The target was deoxyuridine 5'-triphosphate nucleotidohydrolase from Ehrlichia canis: MKNNTDILIKVIKLNSNNLPLPSYSTENSSGMDLYSAMTQDVILAPGCRACINTGIAISVPNGYEAQVRPRSGLALKFGITVLNTPGTIDADYRGEIKVILINLGHETYTIKYGDRIAQMVIAPVIHASWNLVKDLDDDTTKRGDQGFGSTGI

The starting design was a 68-residue minibinder: SMTPADAAALIIAEARRQGKNILAVAASPALDDPDPNAIKLTLFVERDGETRLEGIYVQSGDRLRRIR

This is the structural model for those sequences.
Amino acid sequence: MKNNTDILIKVIKLNSNNLPLPSYSTENSSGMDLYSAMTQDVILAPGCRACINTGIAISVPNGYEAQVRPRSGLALKFGITVLNTPGTIDADYRGEIKVILINLGHETYTIKYGDRIAQMVIAPVIHASWNLVKDLDDDTTKRGDQGFGSTGI
Amino acid sequence: SMTPADAAALIIAEARRQGKNILAVAASPALDDPDPNAIKLTLFVERDGETRLEGIYVQSGDRLRRIR
């Protein structure tokens, strides 16, 4: 019997009924593919960026976020990445999931309906509270108070 | 013959010369054009944190014209 540790996420399709829902490619995949729901071809020239609709909206449970991350194949082969990676989707966001792609490559890239343009990762969110102190004596580390570049020589 | 990507490159080059903050060019069939192969190209730019339609063009064969 499989151990069901998955969290359940409500999802709706927004005029994208013939697109699959995001899914994990393999049992051990960390991310789910996101698809383009753009009904027109989007021609993305080098140095340009575009906001791509995914045709879905989700309700992430409290204590979690969804992150929009680039696909490594698009990044390596074409220089296409997610400009604001990881694009954070908070638990109270109900709008369409959109992907901001940027072309850092040297060739124009055309985004088509149904293309896999990014991946989505679900991650727990840890909130911090501050404990204001006057020094960090108990937290001494090998690095200490060394900052940028001090160990480079 | 001009491709939609070639037409988009011309549109983008002109918009860059005008100092516009270019996002992308959308392409679709130009359904109202007498040429059944005509392509509508829509230029989107960023202005004040928003996506704005800057212009609409029709490409027919080797011709490219702005209609909006």

At the site, the binder's first strand paired with a target strand, with backbone hydrogen bonds from binder Val25 and Ala27 to target Ile43 and Asp41. The binder's first helix lay alongside, reaching target Ile43 and the loop containing Ala45 and Pro46. All structures, and every rise, fall or lack of change in binding, were computed rather than measured.

The starting design served as the first parent sequence, the best design so far against which a candidate was judged. The first candidate changed alanine 24 to phenylalanine in the binder's strand, where the alanine had only grazed target Val42, Ile43, Arg49 and Ala50. Computed binding went up sharply, and the substitution was kept. The ring rested against target Val42 and Ala50, probably covering a nonpolar patch that a methyl group could hardly reach.

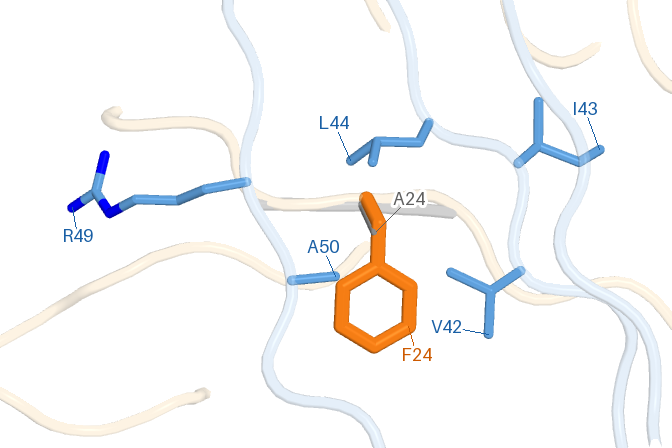
Alanine 24 to phenylalanine, with the old side chain in gray, the new one in orange and target residues, including Val42 and Ala50, in blue. These views use one predicted model apiece and draw its polar contacts as dashes; a bond that most other predictions lack is treated as absent in the text.

The next candidate combined proline 4 to valine in the helix with alanine 26 to leucine in the strand. The proline had brushed target Ile43, and the alanine had lain against target Gln40. Computed binding rose, and both were carried forward. Binder Val4 remained marginal, while Leu26 reached target Val42 as well as Gln40, and binder Val25 settled against target Ile43. Leucine's longer reach may have helped, although the two substitutions were not separated.

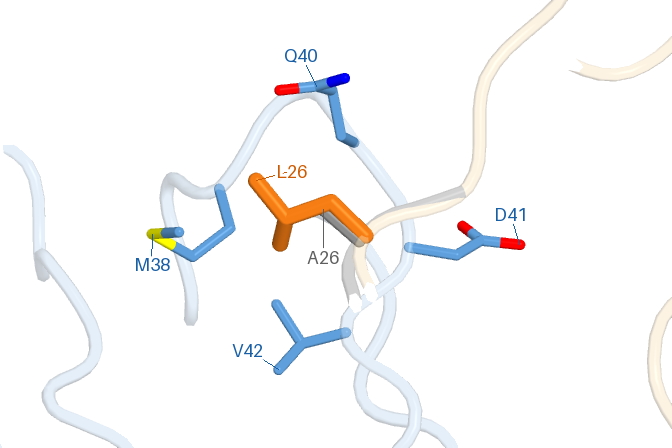
Alanine 26 to leucine, beside target Gln40 and Val42.

Isoleucine 12 to valine shortened a helix side chain in faint contact with target Ala45. Computed binding went down, so isoleucine stayed. The valine actually sat more snugly against that alanine, leaving the loss unexplained by the contacts.

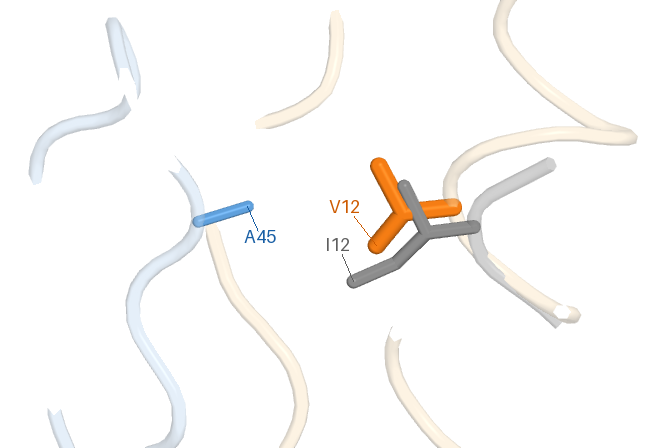
Isoleucine 12 to valine, next to target Ala45.

Leucine 23 to glutamate and leucine 26 to glutamine came together, replacing strand residues that leaned on target Arg49 and on target Gln40 and Val42, respectively. A large drop in computed binding followed, and the pair was discarded. Both new side chains only skimmed the target, and binder Ser28 lost its hydrogen bond to target Gln40. Lost nonpolar packing was a plausible cause, and placing a negative charge near the arginine evidently did not compensate.

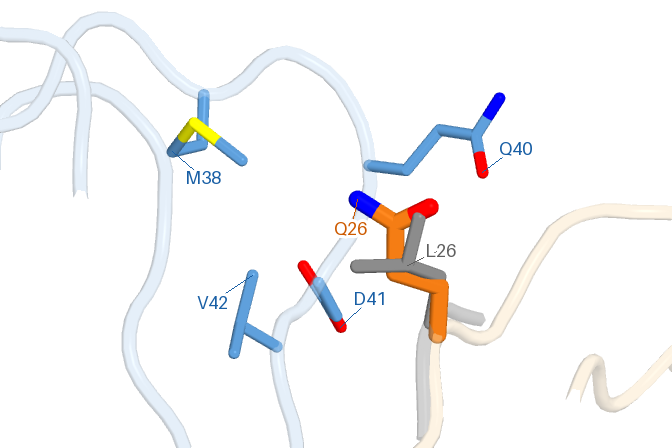
Leucine 26 to glutamine, with target Met38, Gln40, Asp41 and Val42.

Phenylalanine 24 to methionine exchanged the ring on target Val42 and Ala50 for a flexible chain. This lowered computed binding, and the parent sequence stood. Methionine reached the same two residues, which suggested that a broad, rigid ring offered something that hydrophobicity alone did not.

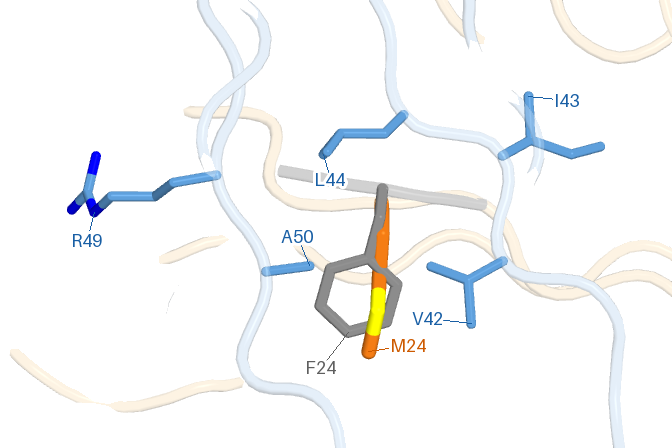
Phenylalanine 24 to methionine, near target Val42 and Ala50.

Another candidate returned valine 4 to proline and changed isoleucine 22 to proline. The valine had lightly touched target Ile43, while the isoleucine, in the loop before the strand, had rested on target Cys48. Computed binding went up, making this the parent sequence. Both prolines made only light contact, but binder Ile12 now met target Cys48, and binder Leu23 gained a backbone hydrogen bond with target Arg49. Proline restricts the backbone, so Pro22 may have positioned the strand for longer pairing, though Pro4 could also have contributed.

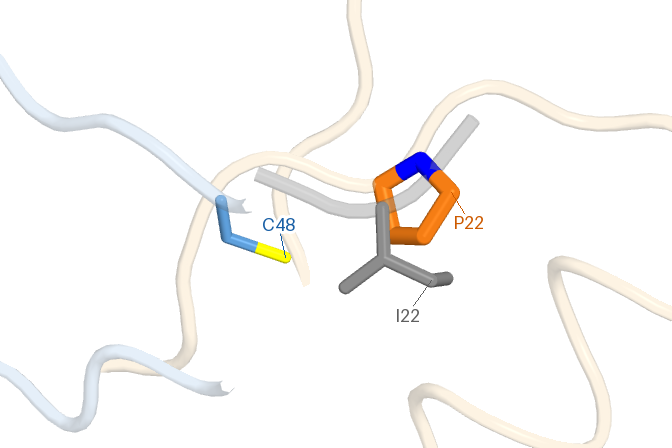
Isoleucine 22 to proline, beside target Cys48.

Serine 28 to glutamate altered a strand residue that touched and hydrogen-bonded to target Gln40. Computed binding held about level, and serine was retained. Glutamate made the same kinds of contact, apparently gaining nothing from its length or charge.

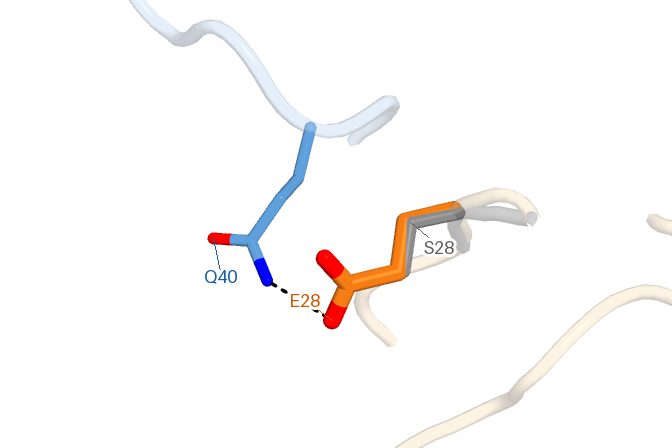
Serine 28 to glutamate, with target Gln40.

Phenylalanine 24 to isoleucine put a branched side chain in place of the ring covering target Val42 and Ala50. Computed binding fell steeply, and the candidate was dropped. Isoleucine met target Val42 and Leu44 instead. Binder Val25 gained contact with target Ile43, but binder Leu23 lost both its backbone bond and its packing with target Arg49, and binder Ile12 left target Cys48. Branching close to the backbone may have disturbed this end of the strand pairing.

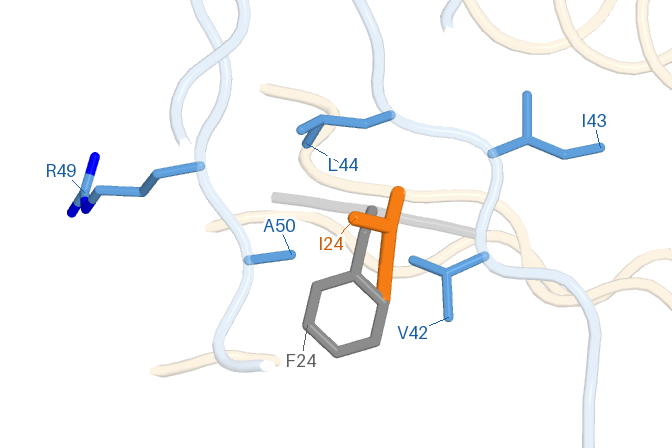
Phenylalanine 24 to isoleucine, among target Val42, Leu44, Arg49 and Ala50.

Isoleucine 12 to aspartate was paired with leucine 23 to aspartate. The isoleucine had contacted target Ala45 and Cys48, and the leucine had lain along target Arg49, bonded to its backbone. Computed binding went far down, and neither was kept. The binder could not be placed reliably, so no new contacts could be read. The cost of stripping water from short, charged side chains at formerly nonpolar positions was one possible reason.

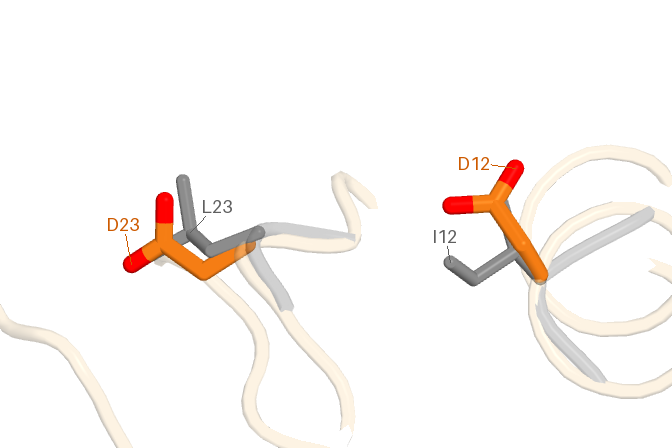
Leucine 23 to aspartate and isoleucine 12 to aspartate, with the old binder laid onto the new pose and no target residue close enough to draw.

Phenylalanine 24 to tyrosine added a hydroxyl to the ring on target Val42 and Ala50. There was little change in computed binding, and phenylalanine stayed. Tyrosine preserved both contacts, although the backbone bond between binder Leu23 and target Arg49 disappeared. The shared aromatic ring seemed to be what mattered.

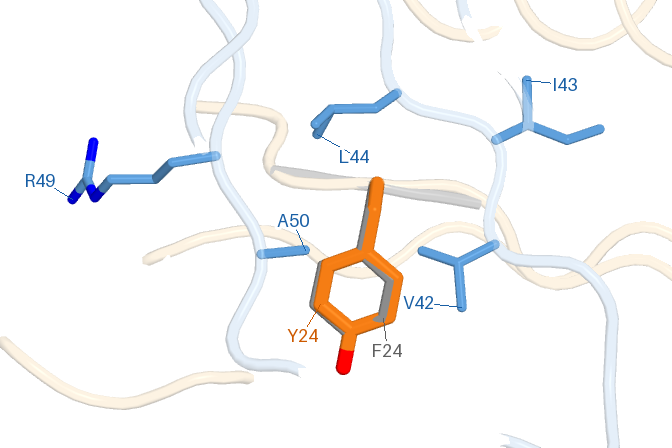
Phenylalanine 24 to tyrosine, near target Val42, Arg49 and Ala50.

Phenylalanine 24 to alanine then took the ring away from target Val42 and Ala50. Computed binding declined, leaving the parent sequence in place. Alanine made only glancing contacts, and binder Leu23 again lost its backbone bond. Since tyrosine had lost that bond without penalty, the missing ring was the likelier cause.

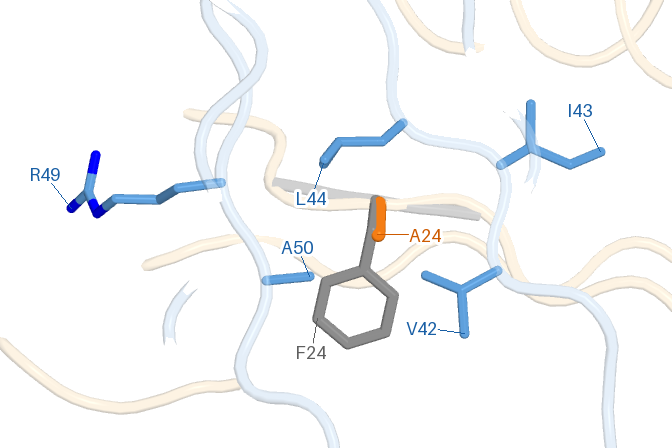
Phenylalanine 24 to alanine, with target Val42, Ile43, Leu44, Arg49 and Ala50.

Leucine 26 to glutamine was next made alone, at the strand position touching target Gln40 and Val42. Computed binding went down slightly, and leucine was kept. Glutamine held on to target Gln40 but not Val42, consistent with a modest benefit from nonpolar contact there. Binder Leu23 and Ser28 also lost their hydrogen bonds to the target, while binder Val25 gained contact with target Ile43.

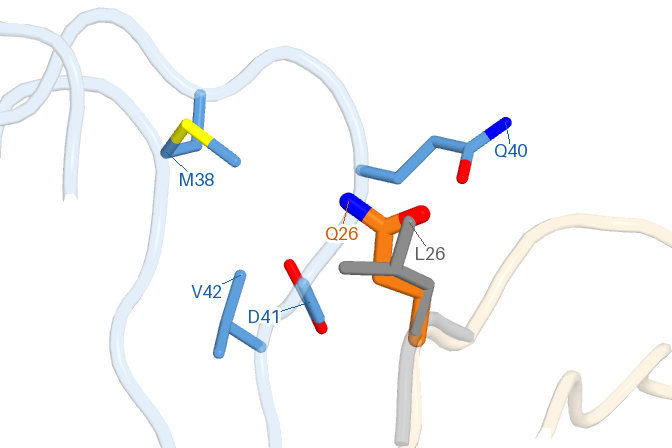
Leucine 26 to glutamine, beside target Gln40 and Val42.

Isoleucine 12 to valine came up again, now with the isoleucine against both target Ala45 and Cys48. Computed binding edged up, and valine entered the parent sequence. It preserved both contacts, and binder Ala5 reached target Thr108. The same substitution had lowered computed binding before prolines 4 and 22 were present together, so its effect probably depended on how the helix sat in each background.

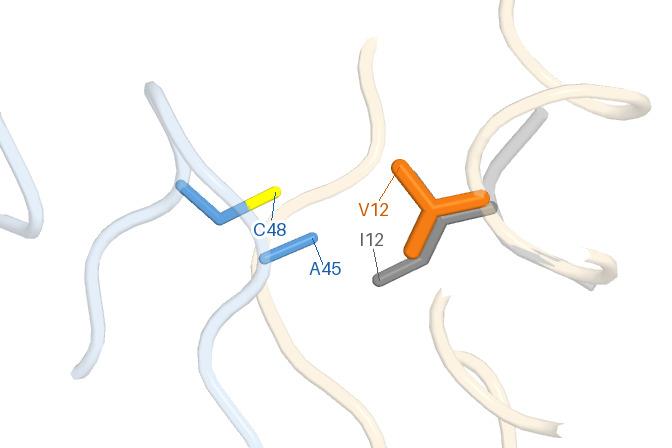
Isoleucine 12 to valine, with target Ala45 and Cys48.

Serine 28 to tyrosine placed a ring where serine had hydrogen-bonded to target Gln40. Computed binding scarcely moved, and the substitution was not adopted. Tyrosine lay against that glutamine without the bond, while binder Ala5 and Leu26 lost contact with target Thr108 and Gln40, respectively. The ring's larger surface may have offset these losses.

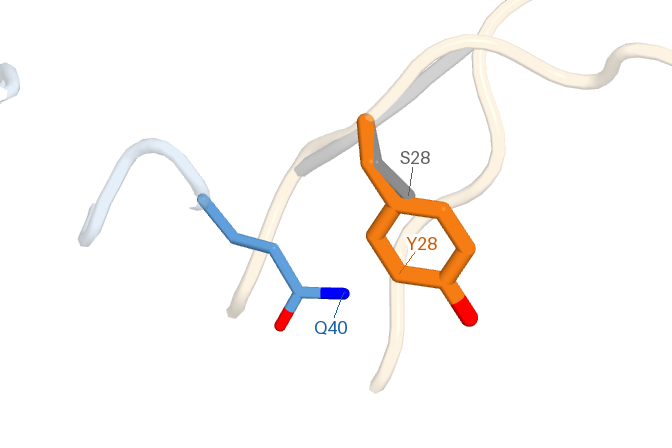
Serine 28 to tyrosine, next to target Gln40.

Leucine 23 to glutamine made the side chain lying along target Arg49 polar. Computed binding was essentially unchanged, so leucine remained. The backbone bond survived without the side-chain packing, though binder Val12 slipped from target Cys48 and binder Ser28 lost its hydrogen bond. Leucine's packing here therefore appeared dispensable.

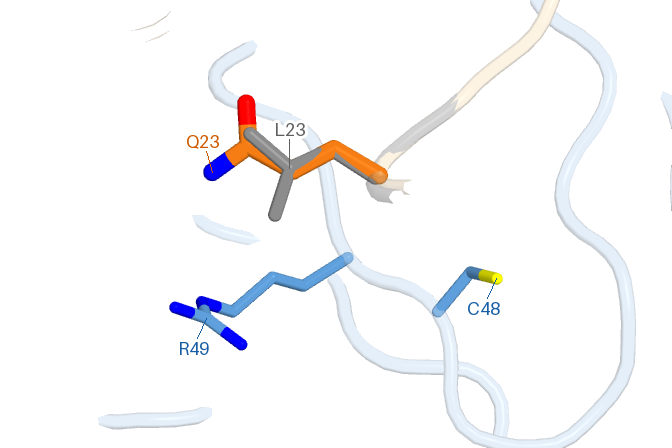
Leucine 23 to glutamine, beside target Cys48 and Arg49.

Leucine 23 to tyrosine replaced the same neighbor of target Arg49 with an aromatic residue. Computed binding stayed level, and the parent sequence was retained. Tyrosine kept the packing and backbone bond and added another hydrogen bond to the arginine. Binder Val12 and Ala27 lost contact with target Cys48 and Ile43, respectively, perhaps cancelling any benefit.

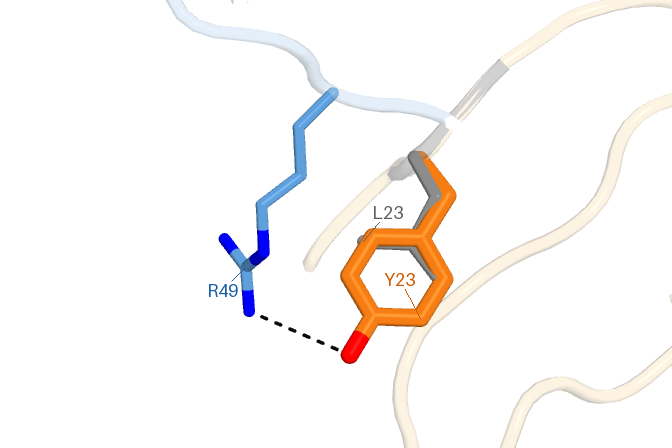
Leucine 23 to tyrosine, with target Arg49.

Valine 12 to isoleucine was combined with serine 28 to leucine. The valine had touched target Ala45 and Cys48, and the serine had bonded to target Gln40. Together they brought computed binding down and were set aside. Isoleucine kept both contacts, while leucine touched the glutamine with no hydrogen bond. That bond alone seemed an unlikely explanation, because Tyr28 had done without it, and undoing the small gain from valine may have contributed.

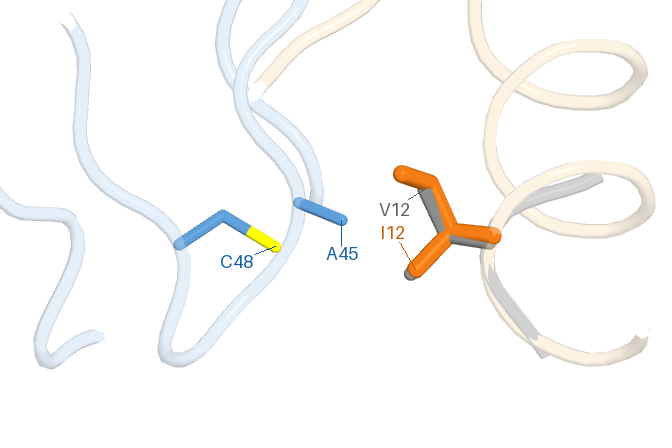
Valine 12 to isoleucine, near target Ala45 and Cys48.

Arginine 16 to tyrosine replaced a helix residue that hydrogen-bonded to the backbone of target Pro46. No clear shift in computed binding resulted, and arginine stayed. Tyrosine only brushed target Pro46, Gly47 and Cys48, and binder Ala5 and Val12 drew away from target Thr108 and Cys48. The arginine's bond may have been worth little, as is common where water competes.

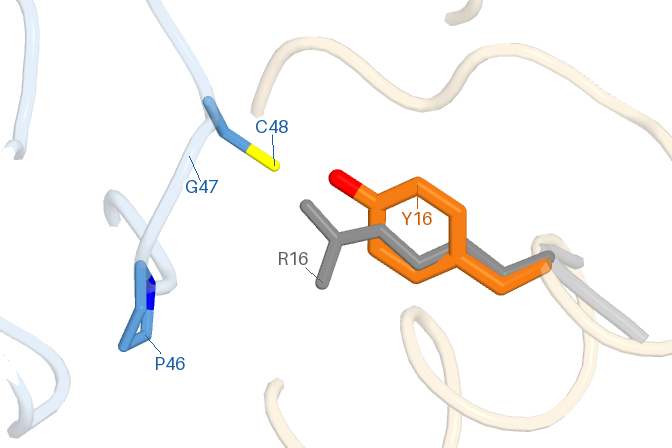
Arginine 16 to tyrosine, beside target Pro46, Gly47 and Cys48.

Valine 25 to leucine enlarged a strand residue whose backbone paired with target Ile43. Computed binding remained about the same, and valine was kept. The bond persisted, although binder Val12 lost contact with target Cys48. Position 25 probably worked mainly through its backbone, which either residue could supply.

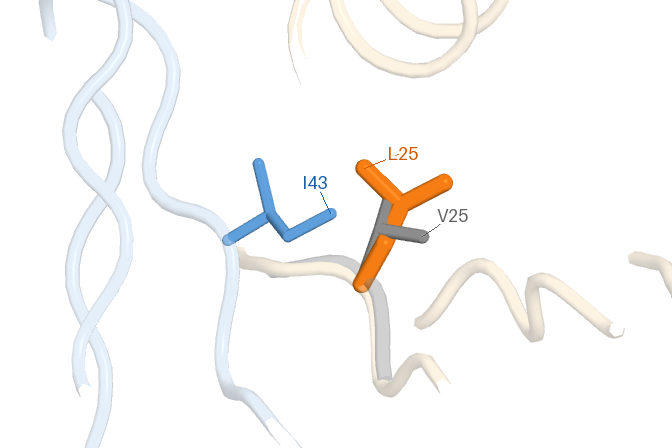
Valine 25 to leucine, with target Ile43.

The best design overall carried isoleucine 12 to valine, isoleucine 22 to proline, alanine 24 to phenylalanine and alanine 26 to leucine. Its computed binding was far above that of the start, and its interface was predicted with confidence.

Its sequence was: SMTPADAAALIVAEARRQGKNPLFVLASPALDDPDPNAIKLTLFVERDGETRLEGIYVQSGDRLRRIR

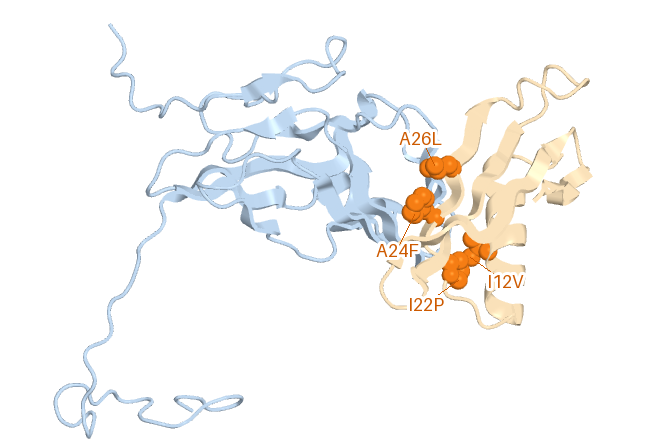
The whole final complex, with the target in pale blue, the binder in pale orange and side chains that differ from the start as orange spheres.

For this target, the predictions favored a binder strand paired with the backbone of target Asp41, Ile43 and Arg49. The clearest side-chain preference was an aromatic ring at binder position 24, phenylalanine or tyrosine, over target Val42 and Ala50. Leucine at binder position 26 added a smaller benefit beside target Gln40 and Val42. Prolines at binder positions 4 and 22 were favored as a pair, and with them valine at 12 was slightly preferred to isoleucine against target Ala45 and Cys48.

Binder positions 16, 23, 25 and 28 tolerated the single substitutions tried, and an extra hydrogen bond did not by itself raise computed binding. The predictions argued against small, flexible or especially beta-branched residues at 24, against making both 23 and 26 polar, and against aspartates at 12 and 23 together.